# Reading a minibinder interface on a bacterial DUF4258 protein

The target was a bacterial DUF4258 domain-containing protein: MGPMSPQKEQNVIDIIRSCVSRKSIFWTYHVSMRMAERFVPRQIIFASLDTYEIIESYPDDKYLPSYLIRAEHEEVVFHILFALDRDNDAVRIITTYTPSSEKWEADGRTRRKS

The starting design was a 76-residue minibinder: NEEAEIGFMMFRFYLRNRSADDVYQFPYETLEYMSLRSLRILLRIVQNEPIAESDREAQQEVLDAIRREIRRKEAQ

Co-folded model of the target and the binder:
């Protein structure tokens, strides 16, 4: 698996942002339950849109390409795993979480060696 | 099968990011809402996925959970 080109990565971010801004989102049951349990409103996904940054890409995953996005809202970093559903012109939010300091560097961009 | 495909994406991500932390746990509760047909497809896909040896225990954990839910639904 080779790295995506910078231009292709920017195109993917633009597509994801477009889907989110148009509310073309399929929320998985897992994401809905985790957000409810943490009292995290869905609005945070929209409010953090301008901060989205691809930190890992899985374009060759078996069913849908997926992308791990770093997002930030009110100085809190979180991750969102989006799958890109081109047939429906939408994104699927597969999971979201706060990156643990065990697995990620402090800024939430780089995996720690383990 | 869209339902099974989403389940598989959750499995792949779990392998990439699992820890003792609840953030990275496989969402086992999602299996209860999947149809029997989708669970059977998911079982086959997860069972046949080429994985690293270090992931074998995590794969087995997920397979066992899928099998339990299949048995539960078959008993209905």
């Amino acid at each position: 698996m080779g790295p995506m080109s910078p231009q292709k990565e920017q195109n993917v971010i633009d597509i994801i942002r477009s889907c989110v801004s148009r509310k073309s989102i399929f929320w998985t049951y897992h994401v809905s339950m985790r957000m409810a349990e943490r009292f995290v409103p869905r609005q945070i996904i929209f409010a953090s849109l301008d901060t989205y940054e691809i930190i890992e890409s899985y374009p060759d995953d078996k069913y849908l390409p997926s992308y791990l996005i770093r997002a930030e809202h009110e100085e809190v970093v979180f991750h969102i795993l989006f799958a890109l559903d081109r047939d429906n012109d939408a994104v699927r939010i597969i999971t979201t979480y706060t990156p643990s300091s065990e697995k990620w560097e402090a800024d939430g961009r780089t995996r720690r060696k383990s | 099968n869209e339902e099974a495909e989403i389940g598989f994406m959750m499995f792949r991500f779990y392998l990439r990011n699992r820890s003792a932390d609840d953030v990275y746990q496989f969402p086992y509760e999602t299996l209860e809402y999947m149809s029997l047909r989708s669970l059977r497809i998911l079982l086959r896909i997860v069972q046949n996925e080429p994985i690293a040896e270090s992931d074998r225990e995590a794969q087995q954990e997920v397979l066992d959970a899928i099998r339990r839910e299949i048995r539960r639904k078959e008993a209905q």

The site centred on target strands carrying Y58, L68, L81, I94, T95 and Y97. Around them lay the target's D61–L64 loop, a helix bearing Y29 and H30, and a tail with K103, W104 and R111. The binder laid helix 1 across the strands, while helix 2 reached target Y29 and helix 3 met target Y63.

All structures and outcomes here were computed, with each verdict set by a prediction model's score for the interface rather than by an experiment. Each variant was made from, and compared with, the best design so far, called the reference. Residues belong to the binder unless marked as the target's.

## Y24L and Y33F

Y24, in a loop, rested on target Y97, while Y33 in helix 2 packed against and hydrogen-bonded to target Y29. The swaps were predicted to be neutral, and the starting design remained the reference. Both new residues kept the packing, suggesting that the lost hydrogen bond mattered little here.

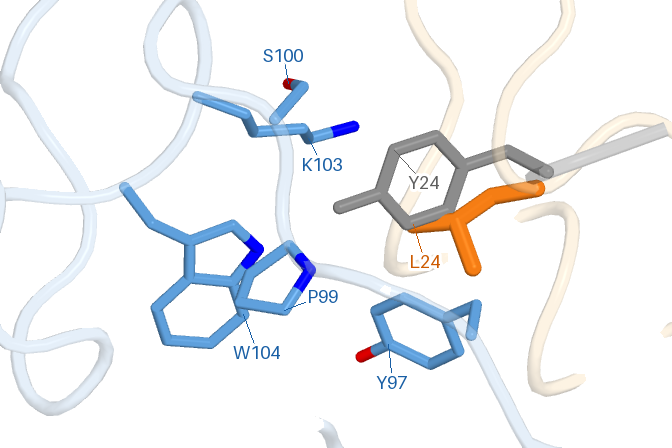
Y24L beside target Y97, K103 and W104, with the old side chain gray, the new one orange and target residues blue. Here and below, any dashes link polar atoms that lie close in one sampled model; the discussion ignores those that don't recur across predictions.

## R16V and N17R

In helix 1, R16 touched target Y58, formed a salt bridge with target D61 and, like N17, hydrogen-bonded to target R111. This variant was inferior by the score. It could not be placed reliably, so blaming the loss of those polar links remained a guess.

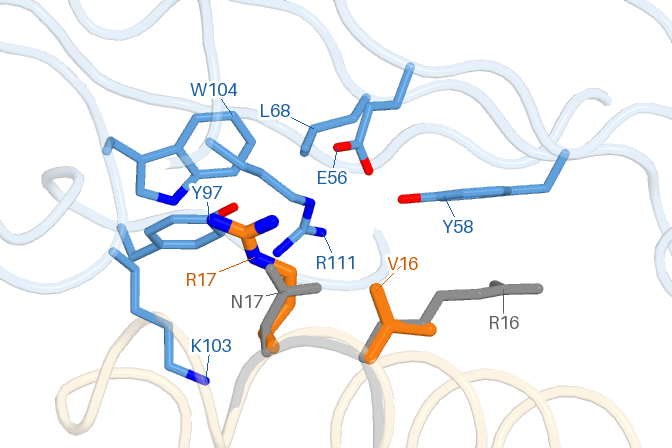
R16V and N17R, laid onto the earlier pose, near target Y58, W104 and R111.

## F13L and Y33L

F13 in helix 1 sat among target L68, L81, T95 and Y97, and Y33 leaned on target Y29. Putting leucine at both was predicted to impair binding. No dependable complex emerged, though smaller side chains plausibly covered these surfaces less well.

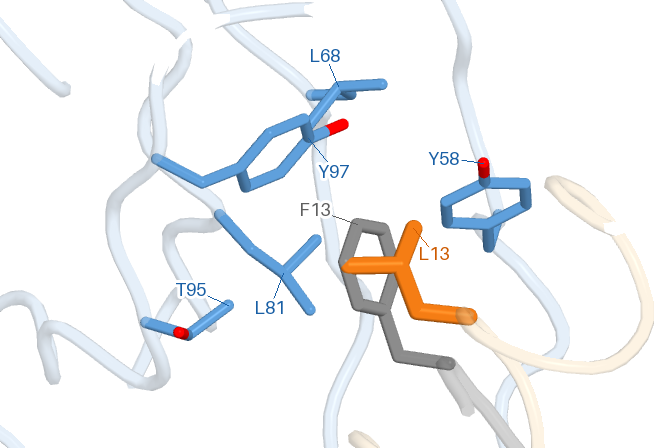
F13L among target Y58, L68, L81, T95 and Y97.

## E2M and V23D

E2, at the start of helix 1, formed a salt bridge with target R92, while loop residue V23 only grazed the target. The variant was far superior by the score and became the reference. M2 lay against target L64 and R92, D23 met target K103, and R12 gained a salt bridge to target D61. Added nonpolar contact, an acid beside a lysine, or both may have helped.

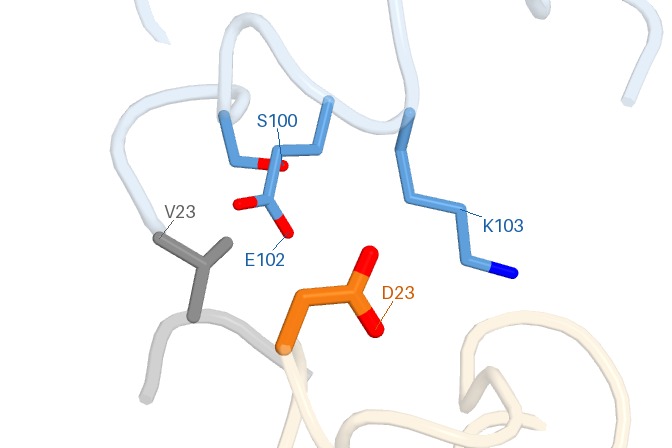
V23D near target S100, E102 and K103, with the old binder laid onto the new pose.

## E49Q

Loop residue E49 brushed target K62. Removing its charge was predicted to be deleterious. Q49 held no lasting contact, so even a loose attraction to the lysine may have been useful.

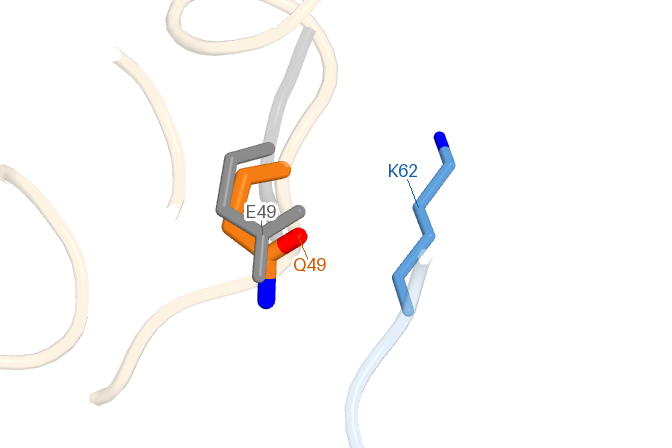
E49Q beside target K62.

## D21N

D21, in the loop after helix 1, lay just within reach of target E102. Asparagine proved inferior by the score. It hydrogen-bonded to that glutamate, but I6 left target T28 and R12 lost its bridge to target D61, perhaps outweighing the local gain.

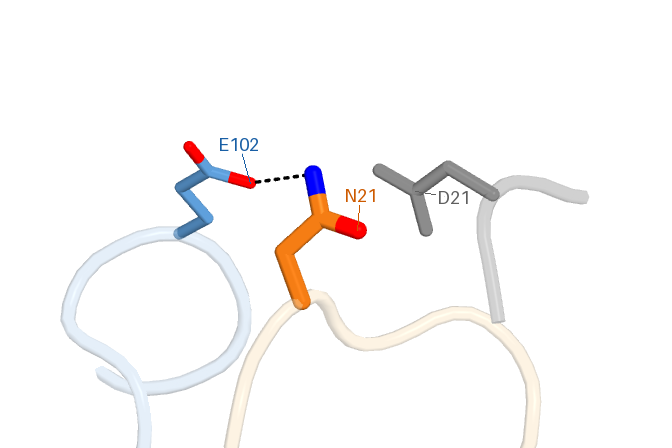
D21N beside target E102, with the old binder laid onto the new pose.

## R16V and Y33E

R16 still engaged target Y58 and D61, and Y33 touched target Y29. These swaps were predicted to impair binding severely. E33 stayed against the tyrosine, but V16 merely skimmed target R111. Valine's lack of reach and charge likely contributed.

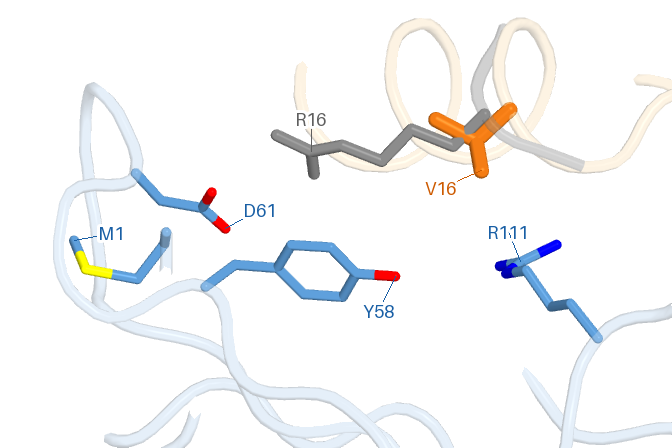
R16V near target Y58, D61 and R111.

## F13W and R18M

F13 occupied its patch on the strands, while R18, further along helix 1, made a backbone hydrogen bond with target K103. The pair was predicted to be beneficial and was carried forward. W13 added target Y58 to its contacts, whereas M18 had no stable partner. The larger ring may have helped, but neither swap was tested alone.

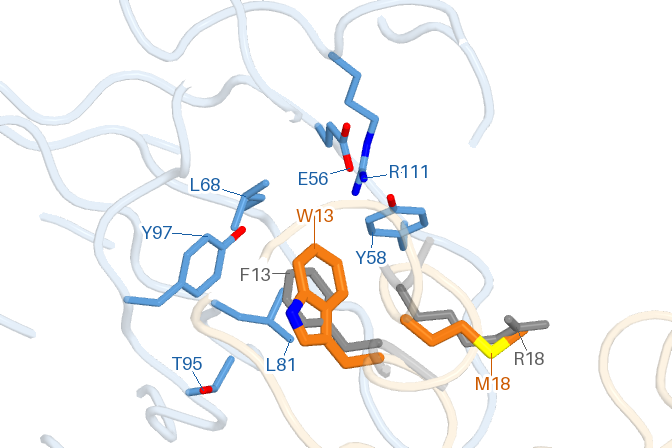
F13W and R18M with target Y58, L68, L81 and Y97.

## N17M

N17 hydrogen-bonded to target R111. Methionine left the score essentially unchanged, and the reference stood. M17 settled on target Y97 while R16 picked up a backbone hydrogen bond with target R111, apparently an even trade.

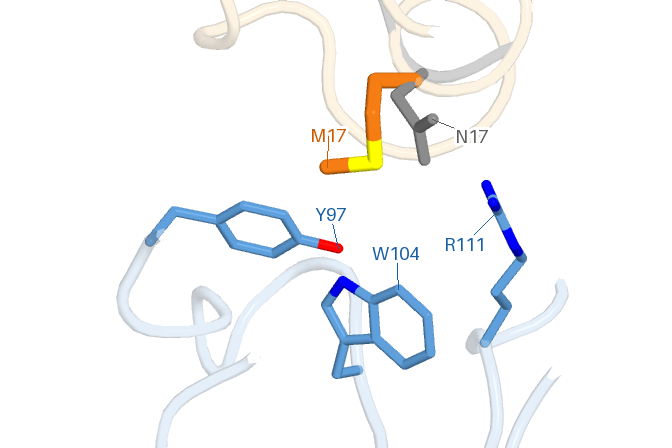
N17M near target Y97, W104 and R111.

## D21G

D21 now made only glancing contact with target S100. Glycine was predicted to improve binding and joined the reference. G21 made a backbone hydrogen bond with target K103, A20 met target R111, and D22 gained a hydrogen bond to target W104 and a salt bridge with target R111. Glycine's backbone freedom probably let the loop fit the target's tail in a way asparagine had not.

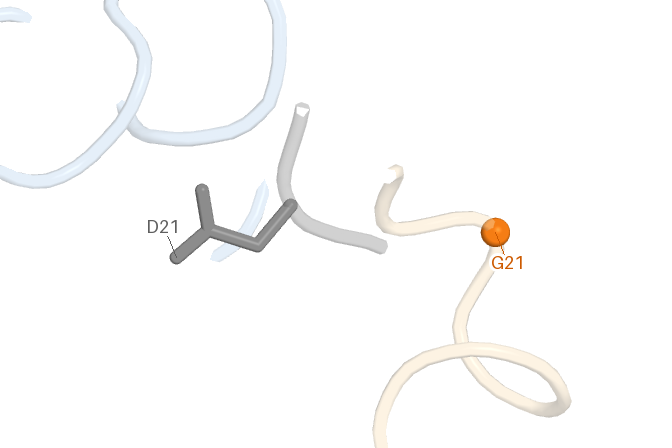
D21G, with the old binder laid onto the new pose.

## I45N

I45 in helix 3 rested against target Y63. By the score, the swap was inferior. N45 hydrogen-bonded to that tyrosine, and contacts shifted along helix 1. The ring seemed to prefer a nonpolar neighbour.

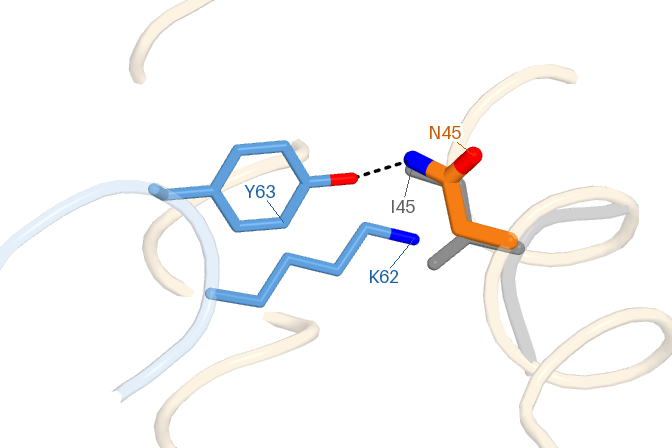
I45N beside target K62 and Y63.

## E5K and W13F

E5 in helix 1 touched target Y63, and W13 lay among target Y58, L68, L81 and Y97. Superior by the score, this variant became the reference. The binder shifted: K5 kept the tyrosine contact, F13 added target T95, and E3 and I6 reached target H30, although R12 lost target D61. The new seating may explain the gain, which could not be assigned to either swap.

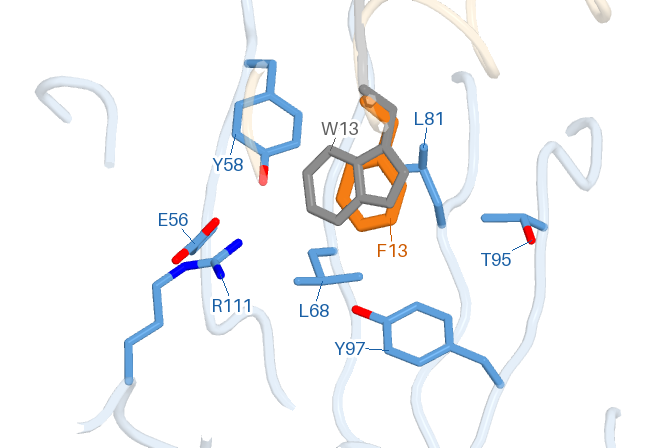
W13F among target Y58, L68, L81, T95 and Y97.

## R16W and Y33L

R16 held target Y58 and D61, while Y33 now spanned target Y29, H30, M33 and E37, hydrogen-bonding to the last. The swaps were predicted to be strongly deleterious. W16 kept target Y58 without the salt bridge, and L33 retained only target Y29 and H30. Packing alone apparently could not replace what was lost.

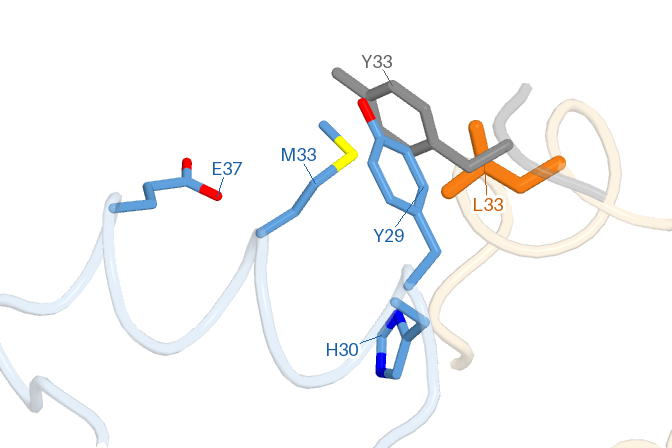
Y33L against target Y29, H30, M33 and E37.

## R16M and N17W

R16 paired with target D61, and N17 with target R111. Replacing both gave a far inferior score. M16 touched target Y58, and W17 spread over target L68, Y97, W104 and R111, but the binder moved, separating E3 from target H30 and I6 from target T28. The missing charge or the added bulk could have been responsible.

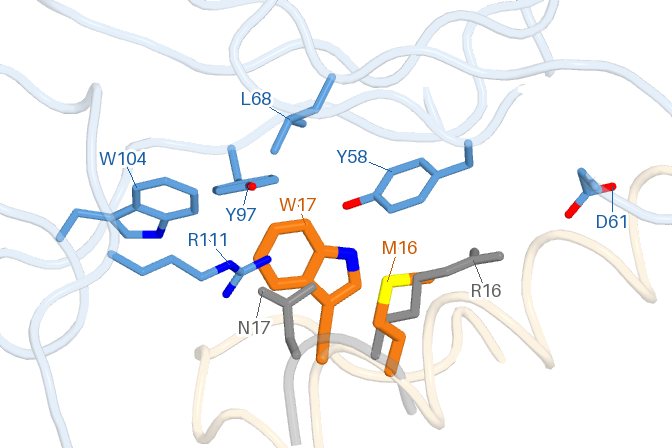
R16M and N17W near target Y58, D61, Y97, W104 and R111.

## K5L and M10V

Within helix 1, K5 lay on target Y63, and M10 reached target H30 and I94. A large loss of binding was predicted. L5 kept its contact, but V10 reached only target I94, and E3 and I6 also lost target H30. Valine, short and less comfortable in helices, was a plausible cause, as was removing the lysine.

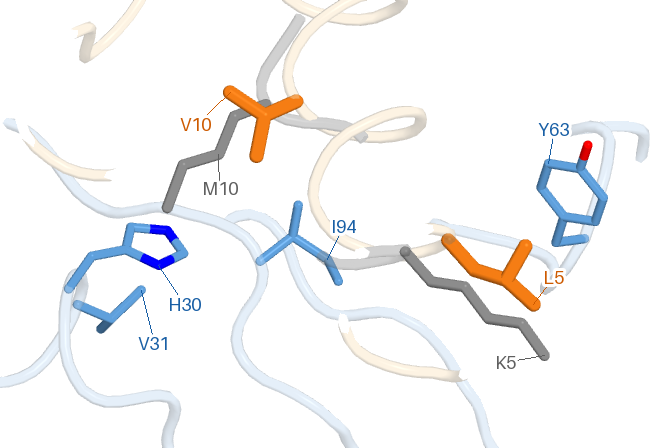
K5L and M10V with target H30, Y63 and I94.

## R16N and P27D

R16 bridged to target D61 beside target Y58, and loop residue P27 touched target R34. This combination was predicted to be highly deleterious. Neither new residue found a steady partner. Asparagine lacked arginine's length and charge, and losing proline may have loosened the loop.

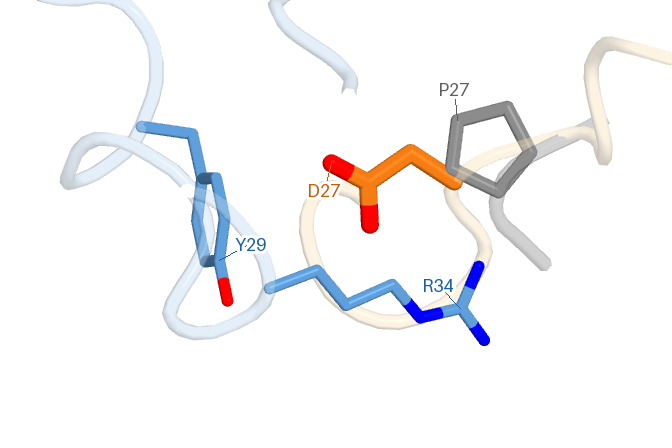
P27D near target Y29 and R34.

## E3Q and P27Y

E3 in helix 1 met target H30 through packing and a backbone hydrogen bond, while P27 sat against target R34. The variant scored as markedly inferior. Both positions disengaged, and the binder shifted, bringing F26 onto those target residues while G21 lost target K103. An altered loop shape may have contributed.

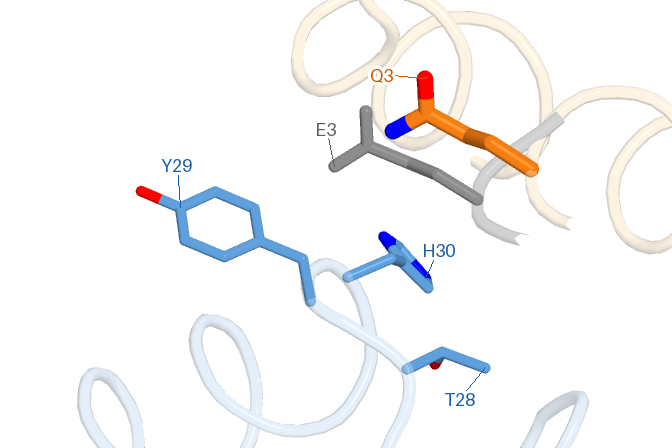
E3Q near target T28, Y29 and H30.

## I6F and Y33L

I6 in helix 1 nestled among target T28, H30, R92 and I94, and Y33 lay along the target's helix. The swaps were predicted to impair binding greatly. F6 lost target H30, L33 made no steady contact, and E29 lost its salt bridge with target R38. Too much bulk at 6 or too little at 33 could account for this.

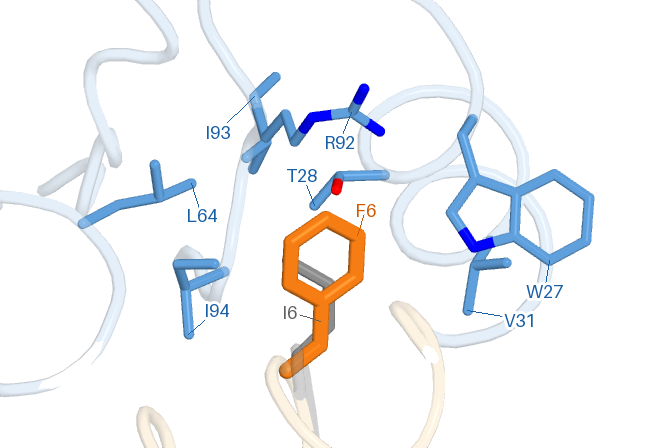
I6F among target T28, R92 and I94.

## The final design

The best design came from the E5K and W13F variant: NMEAKIGFMMFRFYLRNMSAGDDYQFPYETLEYMSLRSLRILLRIVQNEPIAESDREAQQEVLDAIRREIRRKEAQ

It carried E2M, E5K, R18M, D21G and V23D, with phenylalanine restored at 13. It was far superior to the start by the score, and its interface was predicted with confidence.

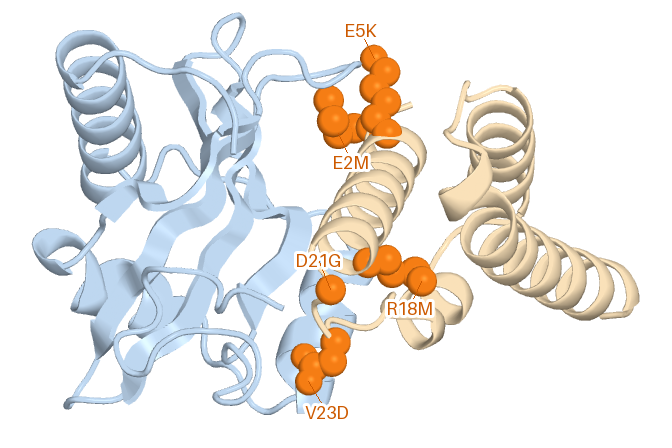
The final complex, with the target pale blue, the binder pale orange and side chains that differ from the start as orange spheres.

## What this target wants from a binder

The predictions favored a nonpolar face on helix 1, with I6, M9 and M10 around target I94 and an aromatic ring at 13 against target L68, L81 and Y97. Phenylalanine and tryptophan each appeared there in an improved variant. They also favored arginine at 16, able to reach both target Y58 and D61, and an aromatic residue at 33 along the target's helix. Every variant lacking either was inferior by the score, though each also carried another swap.

At the edges, single swaps supported glycine at 21, nonpolar I45 beside target Y63 and acidic E49 near target K62. Position 17 tolerated methionine, and M2 and D23 together brought a large predicted gain.

The predictions argued against small or uncharged residues at 16, nonaromatic ones at 13 or 33, and replacing P27, all on the evidence of paired swaps. They also cautioned against judging a swap by its own new contacts, since an added hydrogen bond or a well-packed ring could come with losses elsewhere in the interface.